User: The target is a Haliotis protein, thialysine N-epsilon-acetyltransferase-like isoform X2, or possibly one domain of it.

Its sequence: MSRLSIMSDYIIRDARVEDCSEIFLMLKELHEHLKVLDHMTLEEEALKNDGFGEDKFFQCIVAEEKPSGEDKPALVGYLLYFWAYTTSAGRMMVVQDFYVRQTYRTQGTGSALWAHATKVALEKGCRKVEWIVHDWNVQAIKFYKKLGGVDMSKGEGWLVYRLDVNAMRSVVATDTVNKQ

The starting design, a 66-residue minibinder: MDLEERLTPEERREFARVVSEEAYEVFGIILTAQAAEDFAFLYLEKHKDEDLNLEDLIELYVEDIS

The two are predicted to dock like this:
């Protein structure tokens, strides 16, 4: 039986601020695929400020193509996460998003991004890694189950609650008016 | 008319499902929950001046993607 030996064509590393322009290009590519590029509101400068400025709102891991000849390596994927904390368990990681470019040289890249994120979480002493997926997203759930992810919502009955901007403004306005 | 008022929360959820399904079927892209909702919202904004119900919107999106 022939065994397929696959050498990785990419490396996984933490993003640097110099990666922002290429991460932004991947975001634009995703918006183009999904037919919403002309309504994309995120700007590259916002990405730089929010990920690499004084207050960091996300962390980022990238997949970088290995050098081939004299060509500069390109980024082929990313994973965005942020640090979180619970008083009962301490540190945790929350994964917000990930993306892998459609090239035949990126096979296995999604798993590699998640493995690196998991390694970072373990090194930081995190007790868990969490993320959200829609219950109907069979293909995403299949991928997450292969990672060893467990659906906590069915077992523990957790709900996601959200205040949008208008609701946030209402809360602030009501509290200010009522307490005066 | 506000786009969010044109579709119920359940209809917006269904459209996000279609966006996620098409991303995977056409491009092999796996979307997170937040990404699916964000892209669905952007597409609704793109068509805010049109009088589209959910079924019309899905047909338009599937045609655009293909």
């Amino acid at each position: 039986m022939s065994r397929l030996s696959i050498m990785s064509d990419y490396i996984i590393r933490d993003a640097r601020v110099e990666d922002c322009s290429e991460i932004f290009l991947m975001l634009k590519e995703l918006h183009e695929h999904l037919k919403v590029l002309d309504h994309m509101t995120l700007e590259e400068e916002a990405l730089k400020n929010d990920g690499f400025g004084e207050d960091k709102f996300f962390q980022c891991i990238v997949a970088e193509e290995k050098p081939s000849g004299e060509d500069k390596p390109a980024l082929v994927g990313y994973l965005l996460y942020f640090w979180a904390y619970t008083t009962s368990a301490g540190r945790m990681m929350v994964v917000q998003d990930f993306y892998v470019r459609q090239t035949y040289r990126t096979q296995g890249t999604g798993s590699a991004l998640w493995a690196h994120a998991t390694k970072v979480a373990l090194e930081k002493g995190c007790r868990k890694v969490e993320w959200i997926v829609h219950d109907w997203n069979v293909q995403a759930i299949k991928f997450y189950k292969k990672l060893g992810g467990v659906d906590m919502s069915k077992g523990e009955g957790w709900l996601v609650y959200r205040l949008d901007v208008n609701a946030m403004r209402s809360v602030v306005a009501t509290d200010t008016v009522n307490k005066q | 008319m506000d786009l969010e008022e044109r579709l119920t929360p359940e209809e917006r959820r269904e459209f996000a499902r279609v966006v996620s399904e098409e991303a995977y079927e056409v491009f092999g892209i796996i979307l997170t929950a937040q990404a699916a909702e964000d892209f669905a919202f952007l597409y609704l904004e793109k068509h805010k001046d049109e009088d589209l119900n959910l079924e019309d919107l899905i047909e338009l999106y599937v045609e655009d993607i293909s």

Where does the binder sit?

Expert: It spans the target's helical patch around L30 and L34, a strand containing D97 and F98, and a loop bearing H134 and W136. Every structure and change in binding here is a prediction, not a measurement.

User: What does the binder substitution I30→T do?

Expert: It is predicted to bind far more weakly. I30, on the binder's strand, rests against target F98 and A140. Threonine is smaller and more polar, so it probably suits that greasy surface poorly, though the variant has no reliable placement.

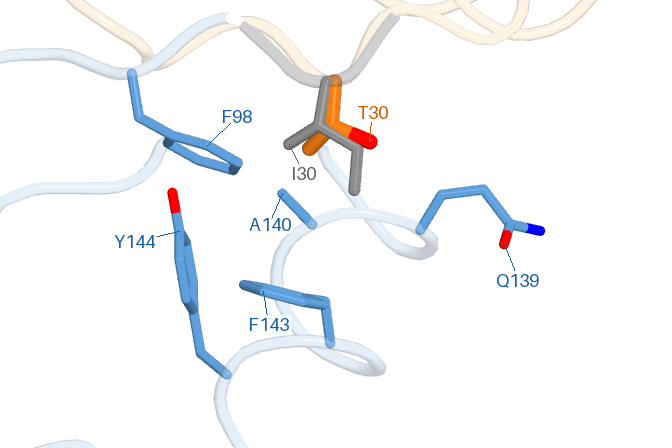
I30→T overlaid on the earlier pose near target F98 and A140, with the old side chain gray, the new orange and target residues blue. Each close-up shows one of several predicted models, with close polar atoms joined by dashes; the text goes by what most predictions agree on, which may be fewer bonds.

User: What about R13→E together with I30→V?

Expert: The pair ranks far lower than the start. R13, in the binder's first helix, forms a salt bridge with target D135 and leans on W136. Glutamate could repel D135, while valine offers F98 less surface. No dependable pose emerges, and neither substitution can be blamed alone.

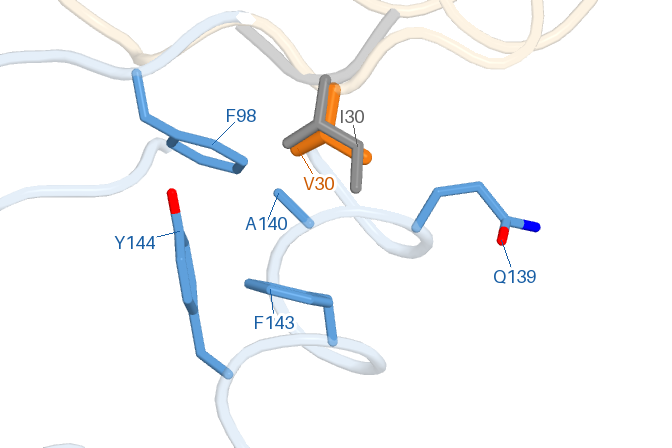
I30→V overlaid on the earlier pose near target F98 and A140.

User: And I30→K?

Expert: Predicted binding is much weaker, so the start remains the running best. The pose is uncertain, but lysine would bring a charge to target F98 and A140. All the replacements so far fit a preference for isoleucine's nonpolar bulk.

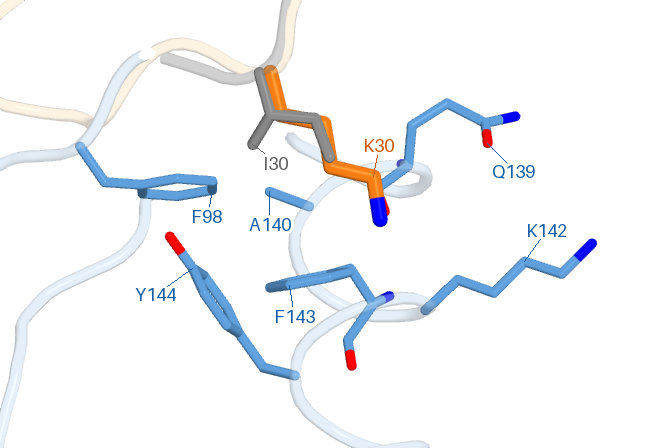
I30→K overlaid on the earlier pose near target F98, A140 and K142.

User: How does L42→P fare?

Expert: It comes out far behind in the prediction. L42, in the binder's second helix, lies against target V36 and H39. Proline lacks the backbone hydrogen a helix needs and may distort this one, which would explain why no clear pose is found.

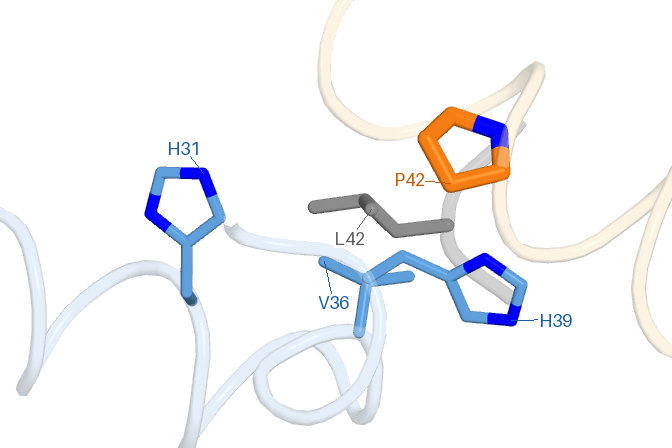
L42→P beside target H31, V36 and H39.

User: What happens with D64→Q?

Expert: It is predicted to boost binding and becomes the running best. Either side chain at this third-helix position only grazes target K35. Elsewhere, binder K46 gains a salt bridge with target D38, and binder Y61 a hydrogen bond to the backbone of target L34, so the benefit may be indirect.

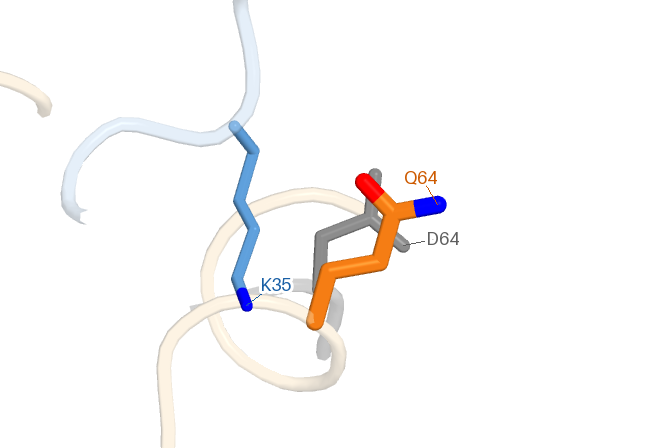
D64→Q beside target K35.

User: Suppose the next step adds A16→E and Y61→F.

Expert: The design is predicted to bind more tightly, and both carry forward. In the first helix, E16 keeps alanine's contact with target W136 and reaches H134 with a hydrogen bond. In the third, F61 lacks tyrosine's hydroxyl and trades the hydrogen bond to target L34 for nonpolar packing. Binder I65 also meets L34, while the K46 salt bridge disappears. Either substitution could account for the gain.

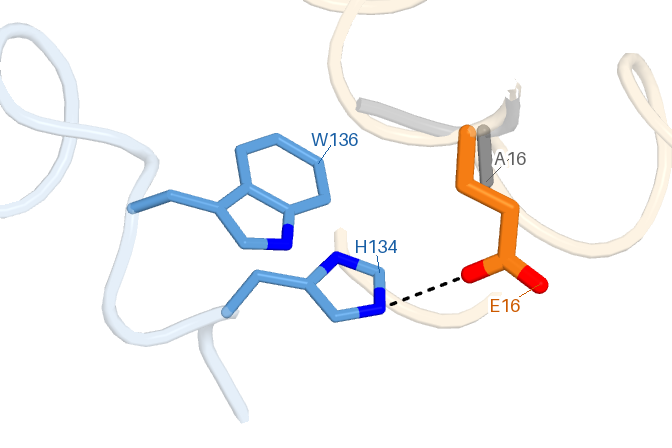
A16→E beside target H134 and W136.

User: Does I65→V change anything?

Expert: Predicted binding is about the same, and I65 stays. This third-helix isoleucine sits against target L34, whereas the shorter valine merely brushes H33, L34 and K35, suggesting that the contact contributes little.

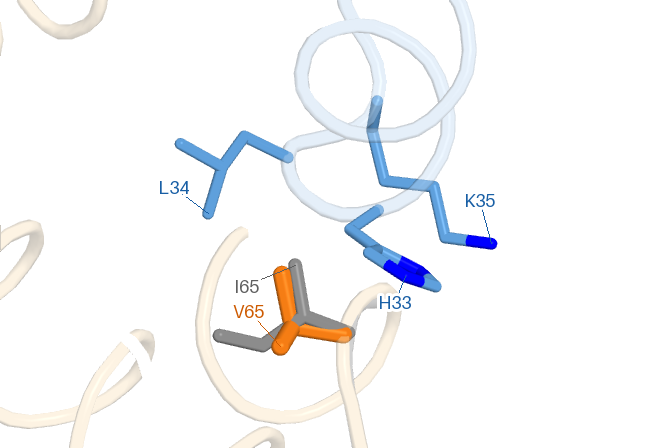
I65→V beside target H33, L34 and K35.

User: What about T32→S?

Expert: It ranks higher and joins the running best. In the loop after the binder's strand, threonine hydrogen-bonds to target D97 and the Q96 backbone. Serine loses the Q96 bond and keeps D97, while adding packing and a backbone-to-backbone hydrogen bond with F98. Shedding the methyl group may let the loop settle against the target's strand.

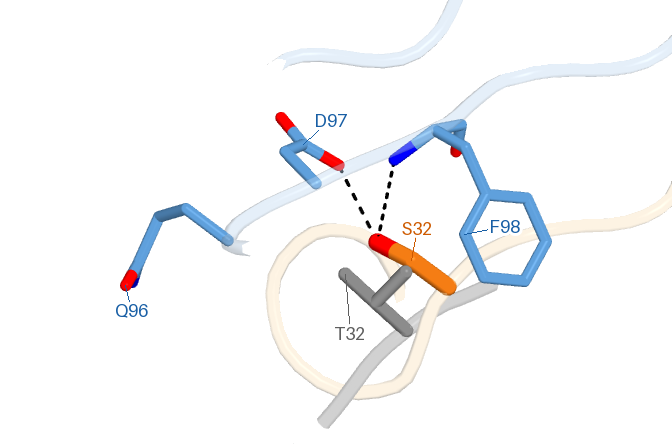
T32→S beside target Q96, D97 and F98.

User: And A35→S?

Expert: It is predicted to diminish binding sharply. At this second-helix position, both residues scarcely reach target D97, so local contacts don't explain the drop. Elsewhere, binder L31 loses its packing with target L30 and binder S32 with D97, while binder V19 and E22 meet the target's helix, suggesting a shifted fit.

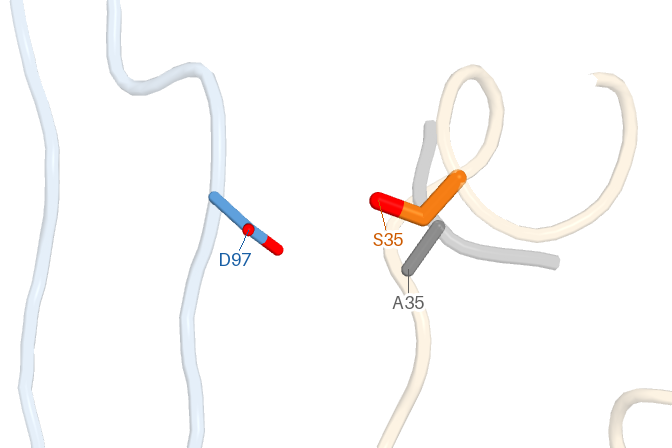
A35→S beside target D97.

User: How does E37→Y do?

Expert: It comes out ahead in the prediction and is kept. E37, in the second helix, forms a salt bridge with target R162, whereas tyrosine only skims H134 and R162. The contacts offer no clear reason for the improvement.

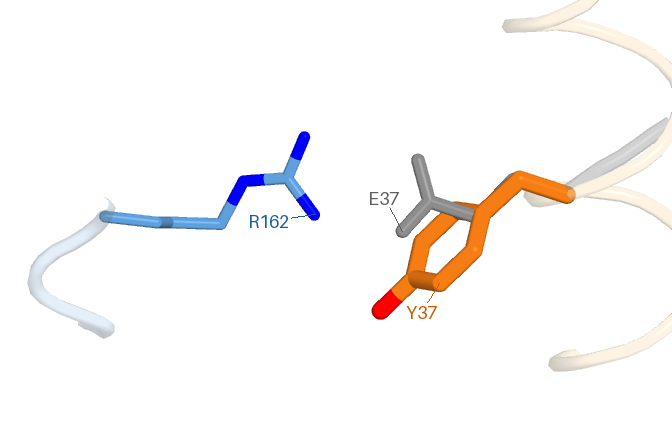
E37→Y beside target R162.

User: What if F27→L and F39→Y come together?

Expert: Predicted binding is far weaker, and neither is retained. Binder L27, in the first helix, keeps phenylalanine's contact with target H33 and adds L30. Binder Y39, in the second, still covers target L30, H31, L34 and V36, and adds a hydrogen bond to H31. However, binder I30 and S32 lose their backbone bonds to target V100 and F98. That lost pairing may be the cost, though this step cannot separate the substitutions.

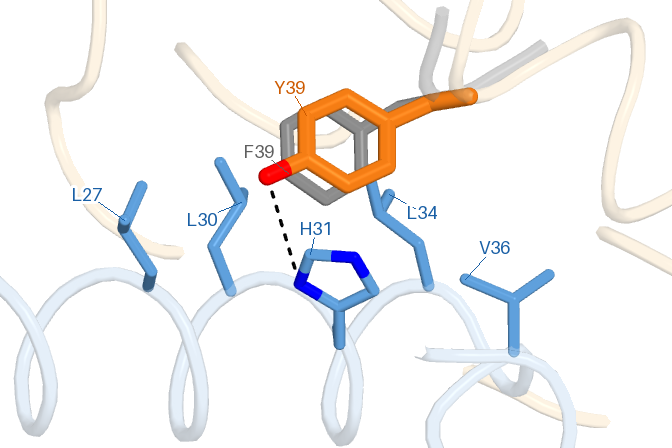
F39→Y beside target L30, H31, L34 and V36.

User: What does S32→Q do?

Expert: It ranks far below the running best. Serine nestles against target D97 and F98, hydrogen-bonding to both, while the glutamine variant cannot be placed with confidence. Since serine also outranks threonine, space here is probably tight.

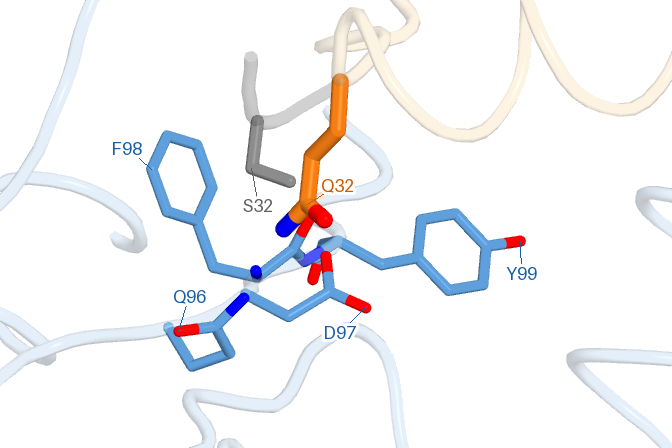
S32→Q overlaid on the earlier pose near target Q96, D97, F98 and Y99.

User: And A35→V?

Expert: It is predicted to bind more weakly, so alanine stays. Alanine makes only glancing contact with target D97 and F98, but valine presses on D97. Despite new contacts elsewhere, binder S32 and Q34 lose hydrogen bonds to target D97 and Q96 respectively, perhaps through crowding by the branched side chain.

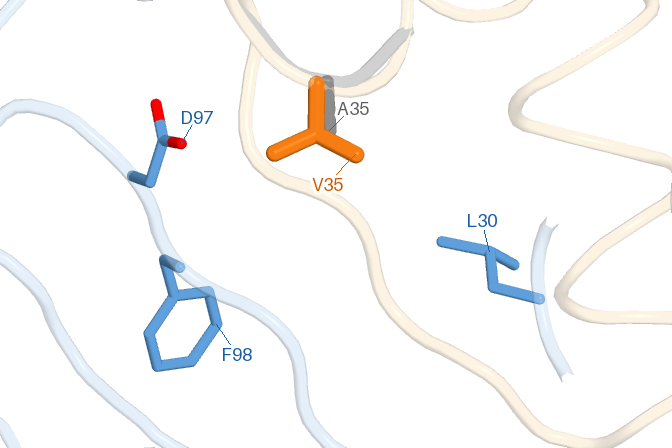
A35→V beside target L30, D97 and F98.

User: How about Q64→E?

Expert: It is roughly level in the prediction, and Q64 remains. Both residues hardly reach target K35, and the added negative charge makes no salt bridge with it.

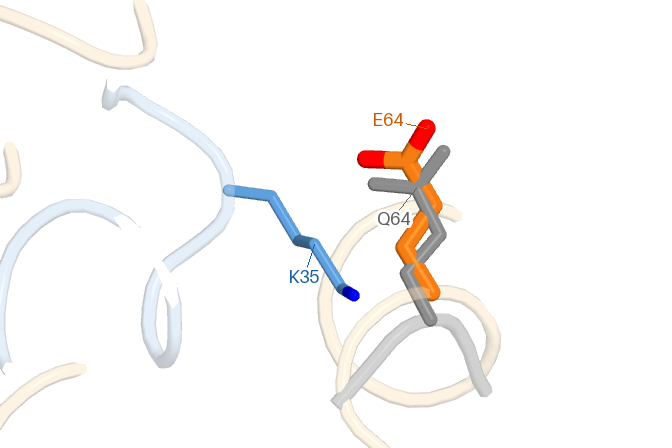
Q64→E beside target K35.

User: What does A35→S do now that Y37 is present?

Expert: It again comes out far behind in the prediction. Unlike alanine, serine hydrogen-bonds to target D97, but binder G28 and I30 lose backbone bonds to target Q102 and V100. As with valine, anything larger than alanine may disturb the neighboring fit.

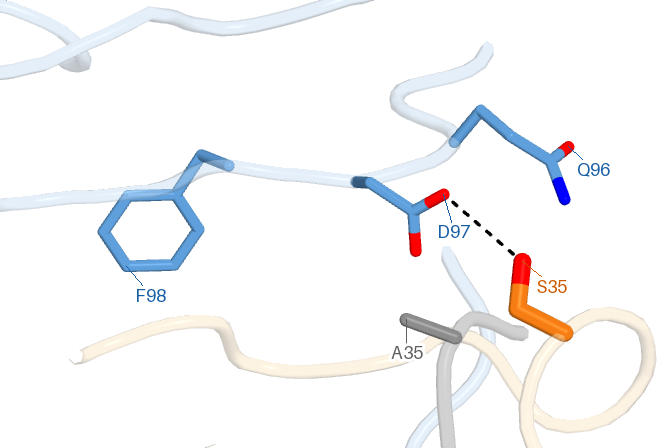
A35→S beside target Q96, D97 and F98.

User: Which design is best overall?

Expert: The one combining A16→E, T32→S, E37→Y, Y61→F and D64→Q, which is predicted to bind far more tightly than the start.

Its sequence: MDLEERLTPEERREFERVVSEEAYEVFGIILSAQAAYDFAFLYLEKHKDEDLNLEDLIELFVEQIS

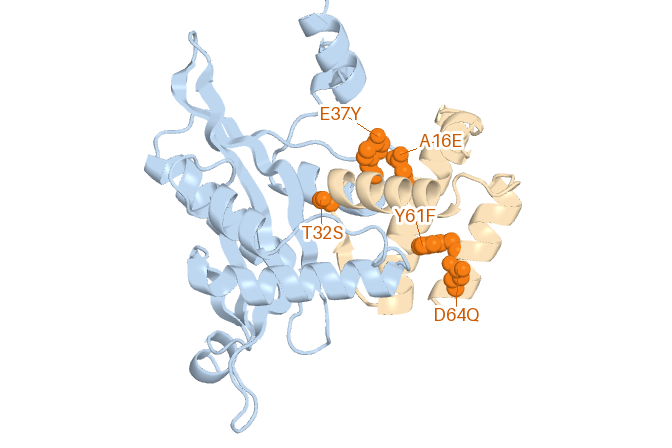
The whole final complex, with the target pale blue, the binder pale orange and side chains that differ from the start as orange spheres.

User: What does this target want from a binder?

Expert: The predictions favor backbone pairing of binder G28, I30 and S32 with target Q102, V100 and F98. They prefer isoleucine at 30 and small residues nearby, serine at 32 and alanine at 35.

Nonpolar binder residues F27, I29, L31, F39, L42 and F61 cover the target's patch from L30 to V36. At the target's loop, binder R13 pairs with D135 and lies against W136, while binder E16 hydrogen-bonds to H134. Tyrosine at 37 and glutamine or glutamate at 64 are favored for less obvious reasons.

The predictions argue against polar residues at 30, extra bulk at 32 or 35, proline at 42, and gaining a side-chain hydrogen bond at the expense of backbone pairing.